Engineer: The target is a phosducin-like protein from Hamiltosporidium, and the binder is a 63-residue minibinder.

Target sequence: MINNKNEEIDSDEIEFIKYKNQRLQQLEKNRIPTLQSEQDLINLTKEETMIVHFFDPKFKRCDQMDKALNLVYLKFPCIQFYRIQASLASFVTKRLQIVALPTLAFFKDGYFVDSVVGFENVGNEKLDLEELNAYIENSPITKDL

Starting binder: PSFLEWLEQATDEFRRRAGDGPYLAETLRVVFEEAFRRHPKFARFADFLLDEEILALIARDAQ

Computed backbone of the complex, before any changes:
């Protein structure tokens, strides 16, 4: 509204807003994908070494896990990372006995091989990024990649 | 120098001293908090610059 007299402010702000938009766009490209159907999940487990975050938007701990995975996945290029809302995967969550969220499920060669339930072994009240990183580094799904 | 230029210079100084690692993101938080004191008209961007994902992205950048 009040922008007719202070073009110098606009110049510095315009430059920074462009920088901000570039970083936000870069961040969006670096986020792990969200699966839209359980069938997609099942099909992917047949072919990929992958970690899947089962989440519910109502749980703040799932938001913490999402943020951590969006930082961590870049260190593991041979592992595919996905997230899926647990309510969309009722057959898989029942089959794997996923009863608490967040849960990370680890798949290799079509088999469910490990899980992280809540923040067990990767934190306590808060998620610990270094512990999550170490957990994935030491996982059997990482050793042959 | 513009606000962005000041930020980049400060970030490069700390990168040279700290190298890559988890300390750089925490150090950048302190640097960026000071930046807002020096440039108060940019304080409205604090939610962006102090976001953990943004800090980690900037710290990892290979500039």

What is the site like?

Analyst: It is mostly helical. The target's acidic Asp10, Asp12, Glu13 and Glu15 lead into Phe16 and Tyr19, then a basic and hydrophobic stretch from Lys20 to Arg31, with Lys67 to Leu74 nearby. All structures and outcomes here are predictions, not measurements, and real binding may differ.

Engineer: In the binder's helix 1, Leu4 rests against target Glu15 and Tyr19. What does Leu4→Tyr do?

Analyst: It is predicted to be helpful and enters the working design. Tyrosine keeps both contacts and adds hydrogen bonds with Glu15, which may anchor the start of the helix.

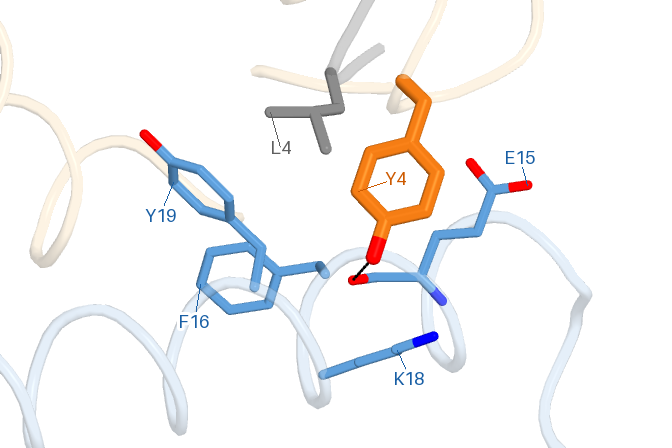
Leu4→Tyr near target Glu15 and Tyr19, with the old side chain gray, the new one orange and target residues blue. In every panel, a dashed line is a polar contact in that particular model; the discussion ignores those that don't recur across predictions.

Engineer: And Phe3→Tyr with Ile58→Val? Phe3 touches target Asp12, Glu15, Phe16 and Tyr19; Ile58, in helix 4, meets Tyr19 and Arg23.

Analyst: The pair is predicted to be harmless, without gain, so it is not kept. Tyr3 makes the same contacts, while the shorter valine reaches only Arg23.

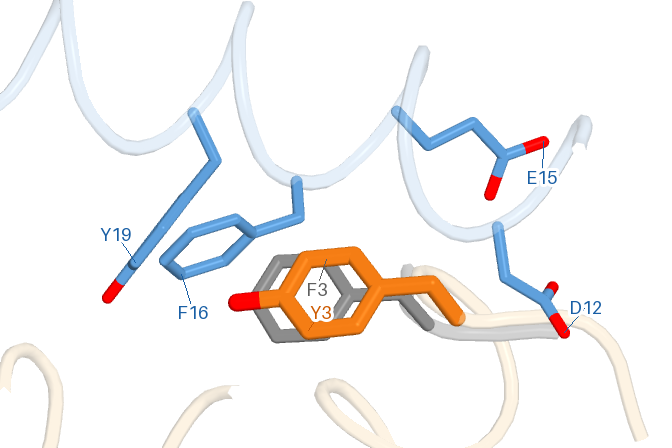
Phe3→Tyr beside target Asp12, Glu15, Phe16 and Tyr19.

Engineer: What about Ser2→His and Leu7→Met? Ser2 grazes target Asp12 and Glu15, and Leu7 lies against Tyr19.

Analyst: Expected affinity is about the same, and the working design stands. Histidine hydrogen-bonds to target Ser11 and Asp12 without evident benefit; methionine keeps the Tyr19 contact.

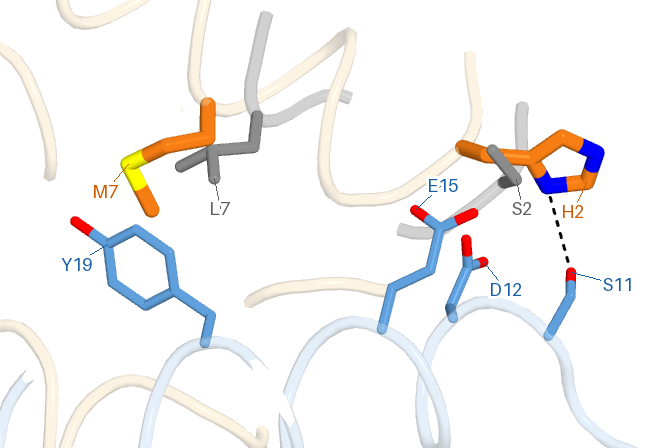
Ser2→His and Leu7→Met with target Ser11, Asp12 and Tyr19.

Engineer: Now Tyr4→Leu, Phe45→Tyr, Ile54→Met and Leu57→Thr. On the target, Tyr4 contacts Glu15 and Tyr19, while helix 3's Phe45 meets Glu13 and Phe16. Ile54 skims Leu27, and Leu57 touches Gln26 and Leu27.

Analyst: This variant is predicted to bind better and becomes the working design. Tyr45 hydrogen-bonds to Glu13 while staying on Phe16, and Met54 spans Arg23 and Leu27. Thr57 keeps its neighbors; Leu4 loses Tyr19. The tyrosine hydroxyl and methionine's reach may both help, but neither is isolated.

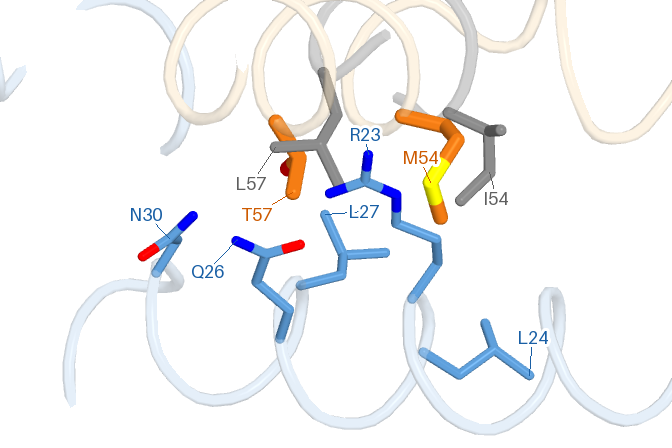
Leu57→Thr and Ile54→Met near target Arg23, Gln26 and Leu27.

Engineer: With Tyr45 on target Glu13 and Phe16, how does Tyr45→Arg fare?

Analyst: It is predicted to be severely damaging, leaving no reliable placement for the binder. Arginine could pair with glutamate, but probably cannot replace a ring against Phe16.

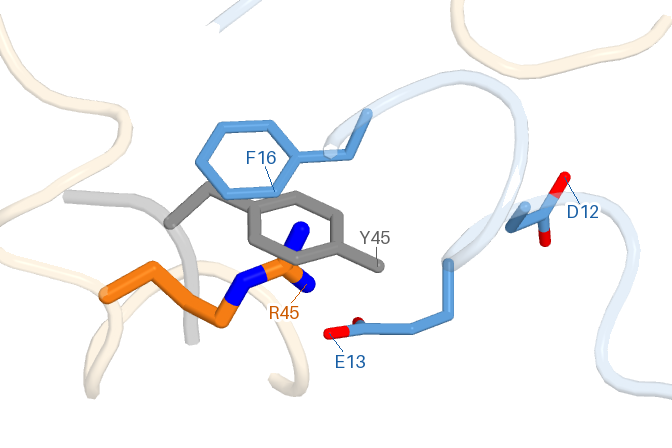
Tyr45→Arg overlaid on the earlier pose, by target Glu13 and Phe16.

Engineer: Leu4→Val and Asp61→Phe? Leu4 touches target Glu15, while Asp61 forms a salt bridge with Arg23 and a hydrogen bond with Gln26.

Analyst: Together they are computed to be unfavorable. Phe61 touches both partners but makes neither polar bond, and backbone hydrogen bonds to Glu15 disappear. Either loss could matter.

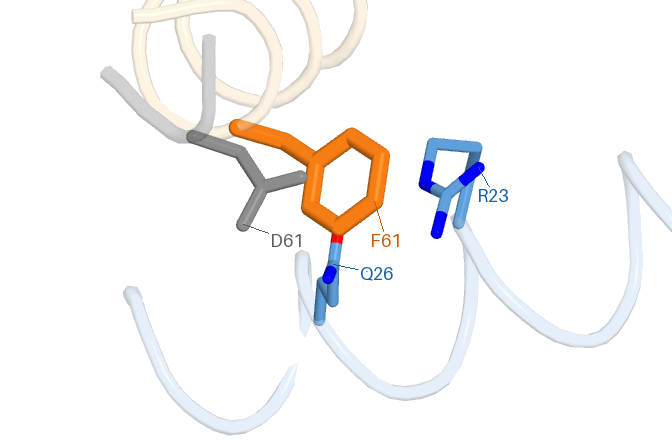
Asp61→Phe beside target Arg23 and Gln26.

Engineer: Consider Ser2→Tyr, Leu7→Ile, Phe42→Lys and Glu53→Gly. Ser2 brushes target Asp12 and Glu15, Leu7 meets Tyr19, and Phe42 meets Asp12. Glu53 pairs with Arg31, hydrogen-bonds to Asn70 and touches Leu27 and Lys67.

Analyst: They are expected to reduce affinity sharply, and no convincing complex emerges. Glycine removes a salt-bridging group and may loosen helix 4, though the blame could be shared.

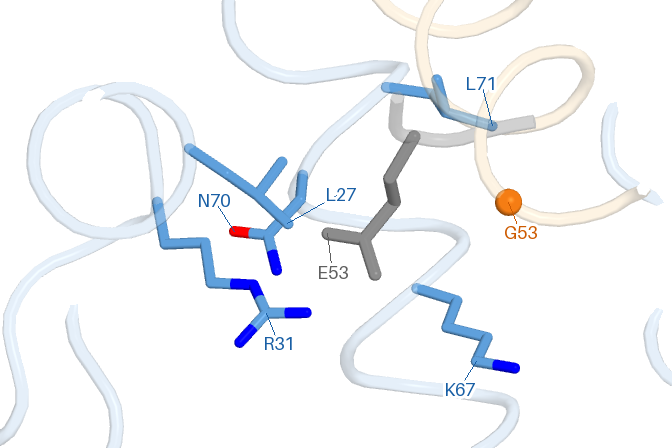
Glu53→Gly overlaid on the earlier pose, by target Arg31, Lys67 and Asn70.

Engineer: What of Leu7→Val, Tyr45→Arg, Phe48→Tyr and Asp61→Gly? Phe48 nestles among target Phe16, Tyr19, Lys20, Arg23 and Leu24. The others touch Tyr19, Glu13 and Phe16, and Arg23 and Gln26, respectively.

Analyst: Predicted binding is far worse, with the binder's position uncertain. Tyr45→Arg does that alone, so this says little about the rest.

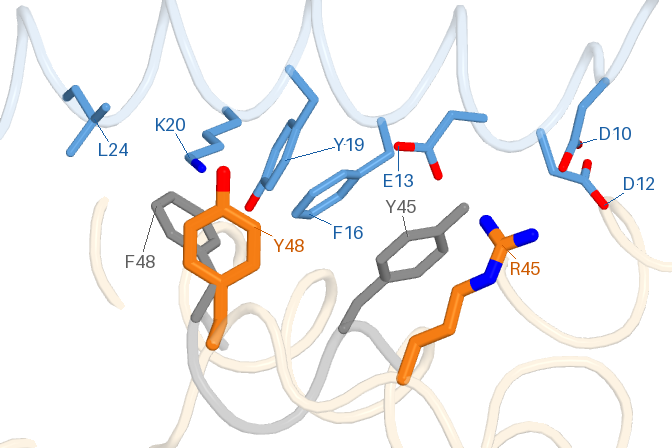
Phe48→Tyr and Tyr45→Arg overlaid on the earlier pose, by target Glu13, Phe16 and Lys20.

Engineer: And Phe3→Tyr with Arg44→Leu? Phe3 lies along the target from Asp12 to Tyr19; Arg44 has a salt bridge to Asp10.

Analyst: This is predicted to be very harmful, and no dependable arrangement appears. Since Tyr3 is tolerated in an earlier background, losing the positive charge opposite Asp10 is the likelier cause.

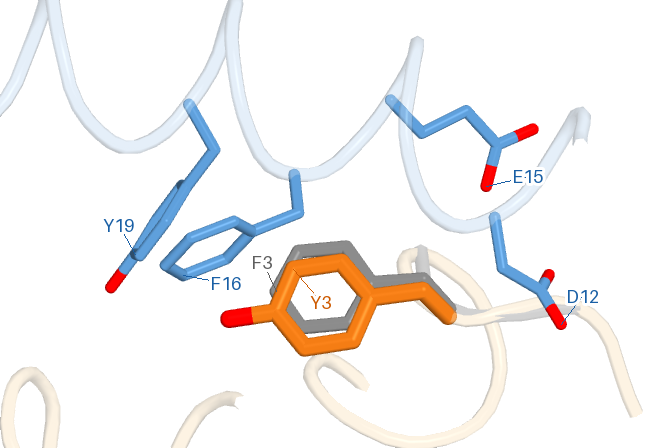
Phe3→Tyr overlaid on the earlier pose, by target Asp12, Glu15 and Phe16.

Engineer: How about Leu7→Met and Glu53→Lys, changing the partners of target Tyr19 and of Arg31 and Asn70?

Analyst: The variant is computed to be strongly unfavorable. Met7 still meets Tyr19, but Lys53 loses the glutamate's contacts and touches only target Leu71. Repulsion from Arg31 is a plausible reason, especially as Met7 appears harmless earlier.

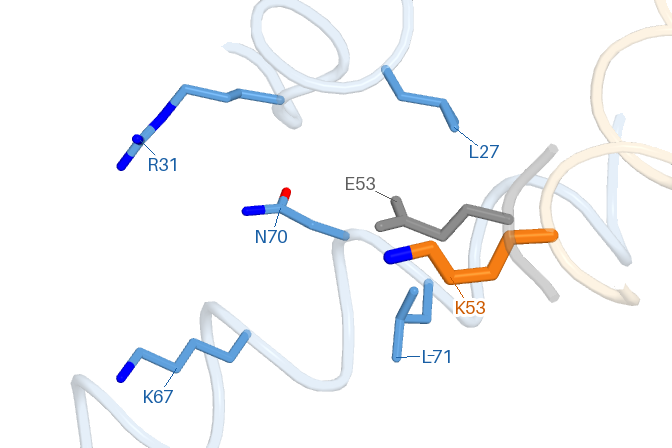
Glu53→Lys near target Arg31, Asn70 and Leu71.

Engineer: Take Leu7→Val with Phe48→Tyr. Leu7 is on target Tyr19, and Phe48 fills the patch from Phe16 to Leu24.

Analyst: It is predicted to bind much worse. The binder shifts, and Tyr48 retains only Phe16 and Lys20, while Val7 stays on Tyr19. The added hydroxyl may not fit this snug patch, although valine could contribute.

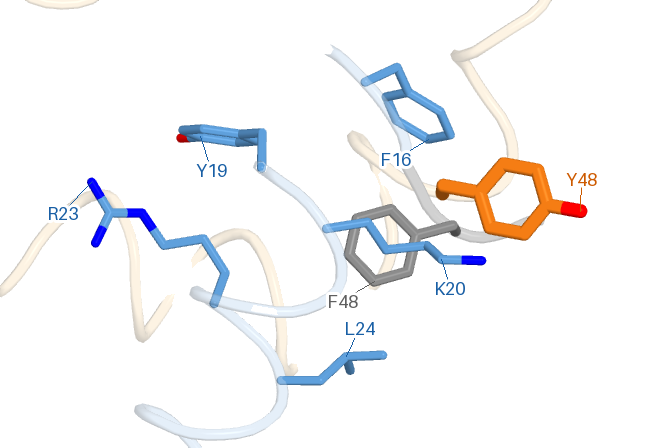
Phe48→Tyr among target Phe16, Tyr19, Lys20, Arg23 and Leu24.

Engineer: Tyr45→Phe and Met54→Ile restore starting residues. Tyr45 contacts target Glu13 and Phe16; Met54 contacts Arg23 and Leu27. What follows?

Analyst: A large drop in affinity is expected. Phe45 cannot hydrogen-bond to Glu13, and Ile54 misses Arg23. At least one of Tyr45 and Met54 therefore seems important.

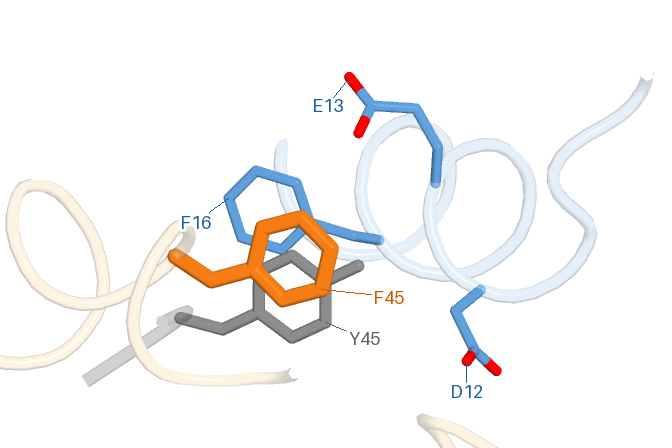
Tyr45→Phe beside target Asp12, Glu13 and Phe16.

Engineer: Next are Arg44→Lys, Tyr45→Asn, Leu49→Lys and Glu52→Leu. Arg44 pairs with target Asp10, Tyr45 meets Glu13 and Phe16, Leu49 grazes Tyr19, and Glu52 touches Leu71.

Analyst: The set is predicted to be highly damaging and yields no trustworthy complex. Losing the ring at position 45 is again a suspect, though not isolated here.

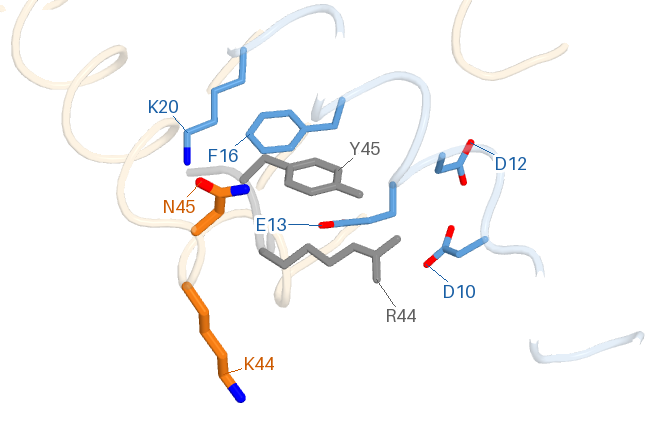
Tyr45→Asn and Arg44→Lys overlaid on the earlier pose, by target Asp10, Glu13 and Phe16.

Engineer: Phe42 leans on target Asp12. What does Phe42→Lys do alone?

Analyst: It is computed to be very unfavorable, with no settled placement despite the complementary charge. That modest contact hardly explains it; perhaps the ring also supports the binder's fold.

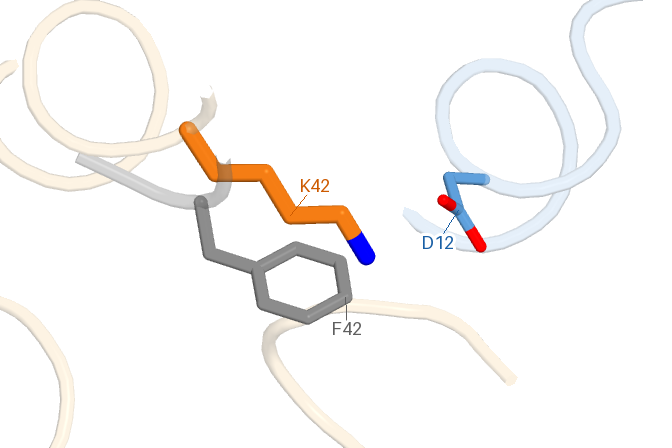
Phe42→Lys overlaid on the earlier pose, by target Asp12.

Engineer: And Leu4→His, Phe48→Trp, Ile58→Ala and Arg60→Pro? On the target, Leu4 touches Glu15, Phe48 the Phe16 patch, Ile58 Arg23, and Arg60 both Tyr73 and Leu74.

Analyst: Much weaker binding is predicted, and the binder cannot be placed reliably. Tryptophan may be too bulky, and proline may disrupt helix 4.

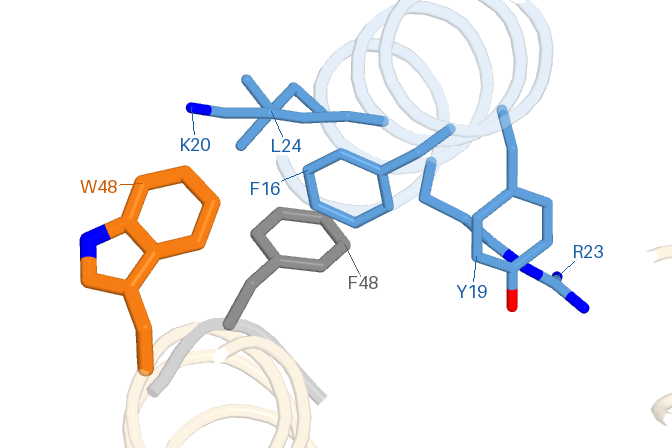
Phe48→Trp overlaid on the earlier pose, by target Phe16, Tyr19 and Arg23.

Engineer: What about Phe3→Glu, Leu4→Ile, Phe48→Tyr and Ile58→Trp? Phe3 and Leu4 sit around target Glu15, while Phe48 and Ile58 share Arg23.

Analyst: These are predicted to be very harmful, leaving the interface unresolved. Glu3 would put negative charge beside the target's acids, and Tyr48 is already suspect.

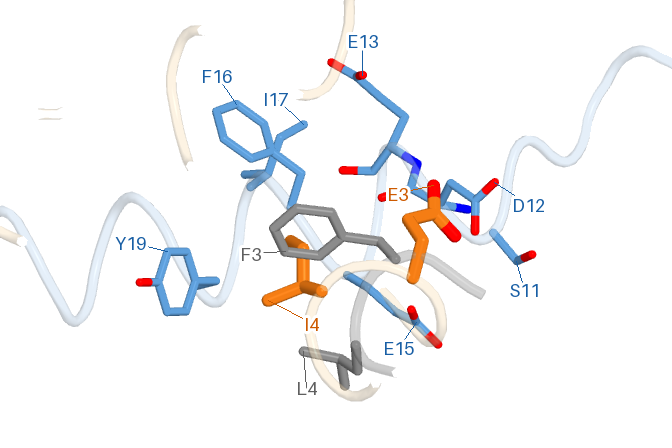
Phe3→Glu and Leu4→Ile overlaid on the earlier pose, by target Asp12, Glu15 and Phe16.

Engineer: Now Leu7→Thr and Leu24→Glu. Leu7 touches target Tyr19; the binder's own Leu24, in a loop, has no consistent target contact.

Analyst: The pair is predicted to be advantageous and joins the working design. Thr7 stays on Tyr19, and Glu24 still has no regular partner. Binder Leu4 and Leu49 now rest on Tyr19 and Ser2 hydrogen-bonds to target Glu15, though Asp61 loses Gln26. Smaller threonine may let neighbors close in, but Glu24 could act indirectly.

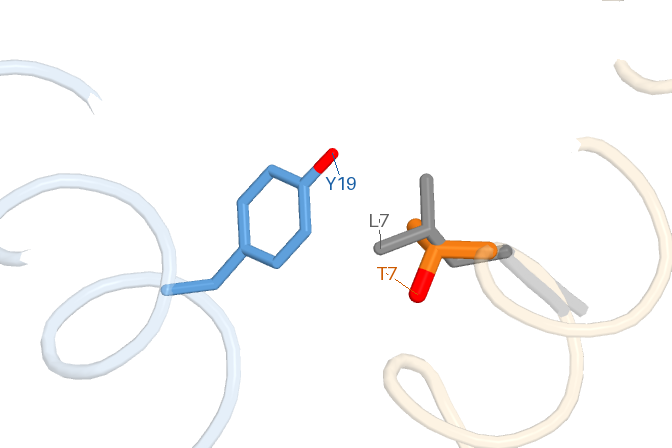
Leu7→Thr beside target Tyr19.

Engineer: How do Leu4→Pro, Arg44→Glu, Phe48→Met and Arg60→His fare? Leu4 touches target Glu15 and Tyr19, Arg44 pairs with Asp10, Phe48 fills its patch, and Arg60 hydrogen-bonds to Asn30 and Tyr73.

Analyst: They are expected to reduce affinity greatly. Glu44 loses Asp10, probably through repulsion, and Met48 misses target Arg23 and Leu24. Pro4 and His60 lose their predecessors' hydrogen bonds, so several causes are possible.

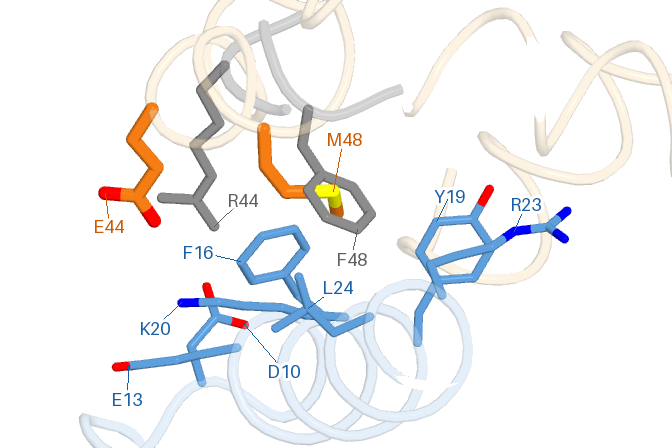
Phe48→Met and Arg44→Glu near target Asp10, Phe16 and Arg23.

Engineer: Which design is best overall?

Analyst: The one carrying Leu7→Thr, Leu24→Glu, Phe45→Tyr, Ile54→Met and Leu57→Thr. It is predicted to bind far better than the start, with a confidently modelled interface.

Final binder: PSFLEWTEQATDEFRRRAGDGPYEAETLRVVFEEAFRRHPKFARYADFLLDEEMLATIARDAQ

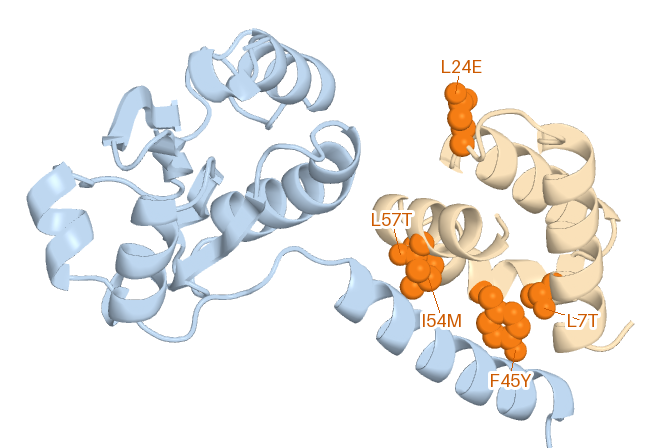
The final complex, with the target pale blue, the binder pale orange and side chains that differ from the start as orange spheres.

Engineer: So what does this target want?

Analyst: The predictions favor aromatic binder residues along the target's Asp12 to Leu24 stretch: phenylalanine or tyrosine at 3, phenylalanine at 42 and 48, and tyrosine at 45, whose hydroxyl reaches Glu13. They also favor Arg44 opposite target Asp10, Glu53 opposite Arg31, and probably Asp61 opposite Arg23. Met54 across Arg23 and Leu27 and Thr7 on Tyr19 fit well too, though most of these preferences come from combined mutations.

They disfavor trading the rings at 42 or 45 for positive charges, even beside acids. Less certainly, they argue against enlarging Phe48, removing or reversing the salt-bridging charges, and putting glycine or proline in the contacting helices.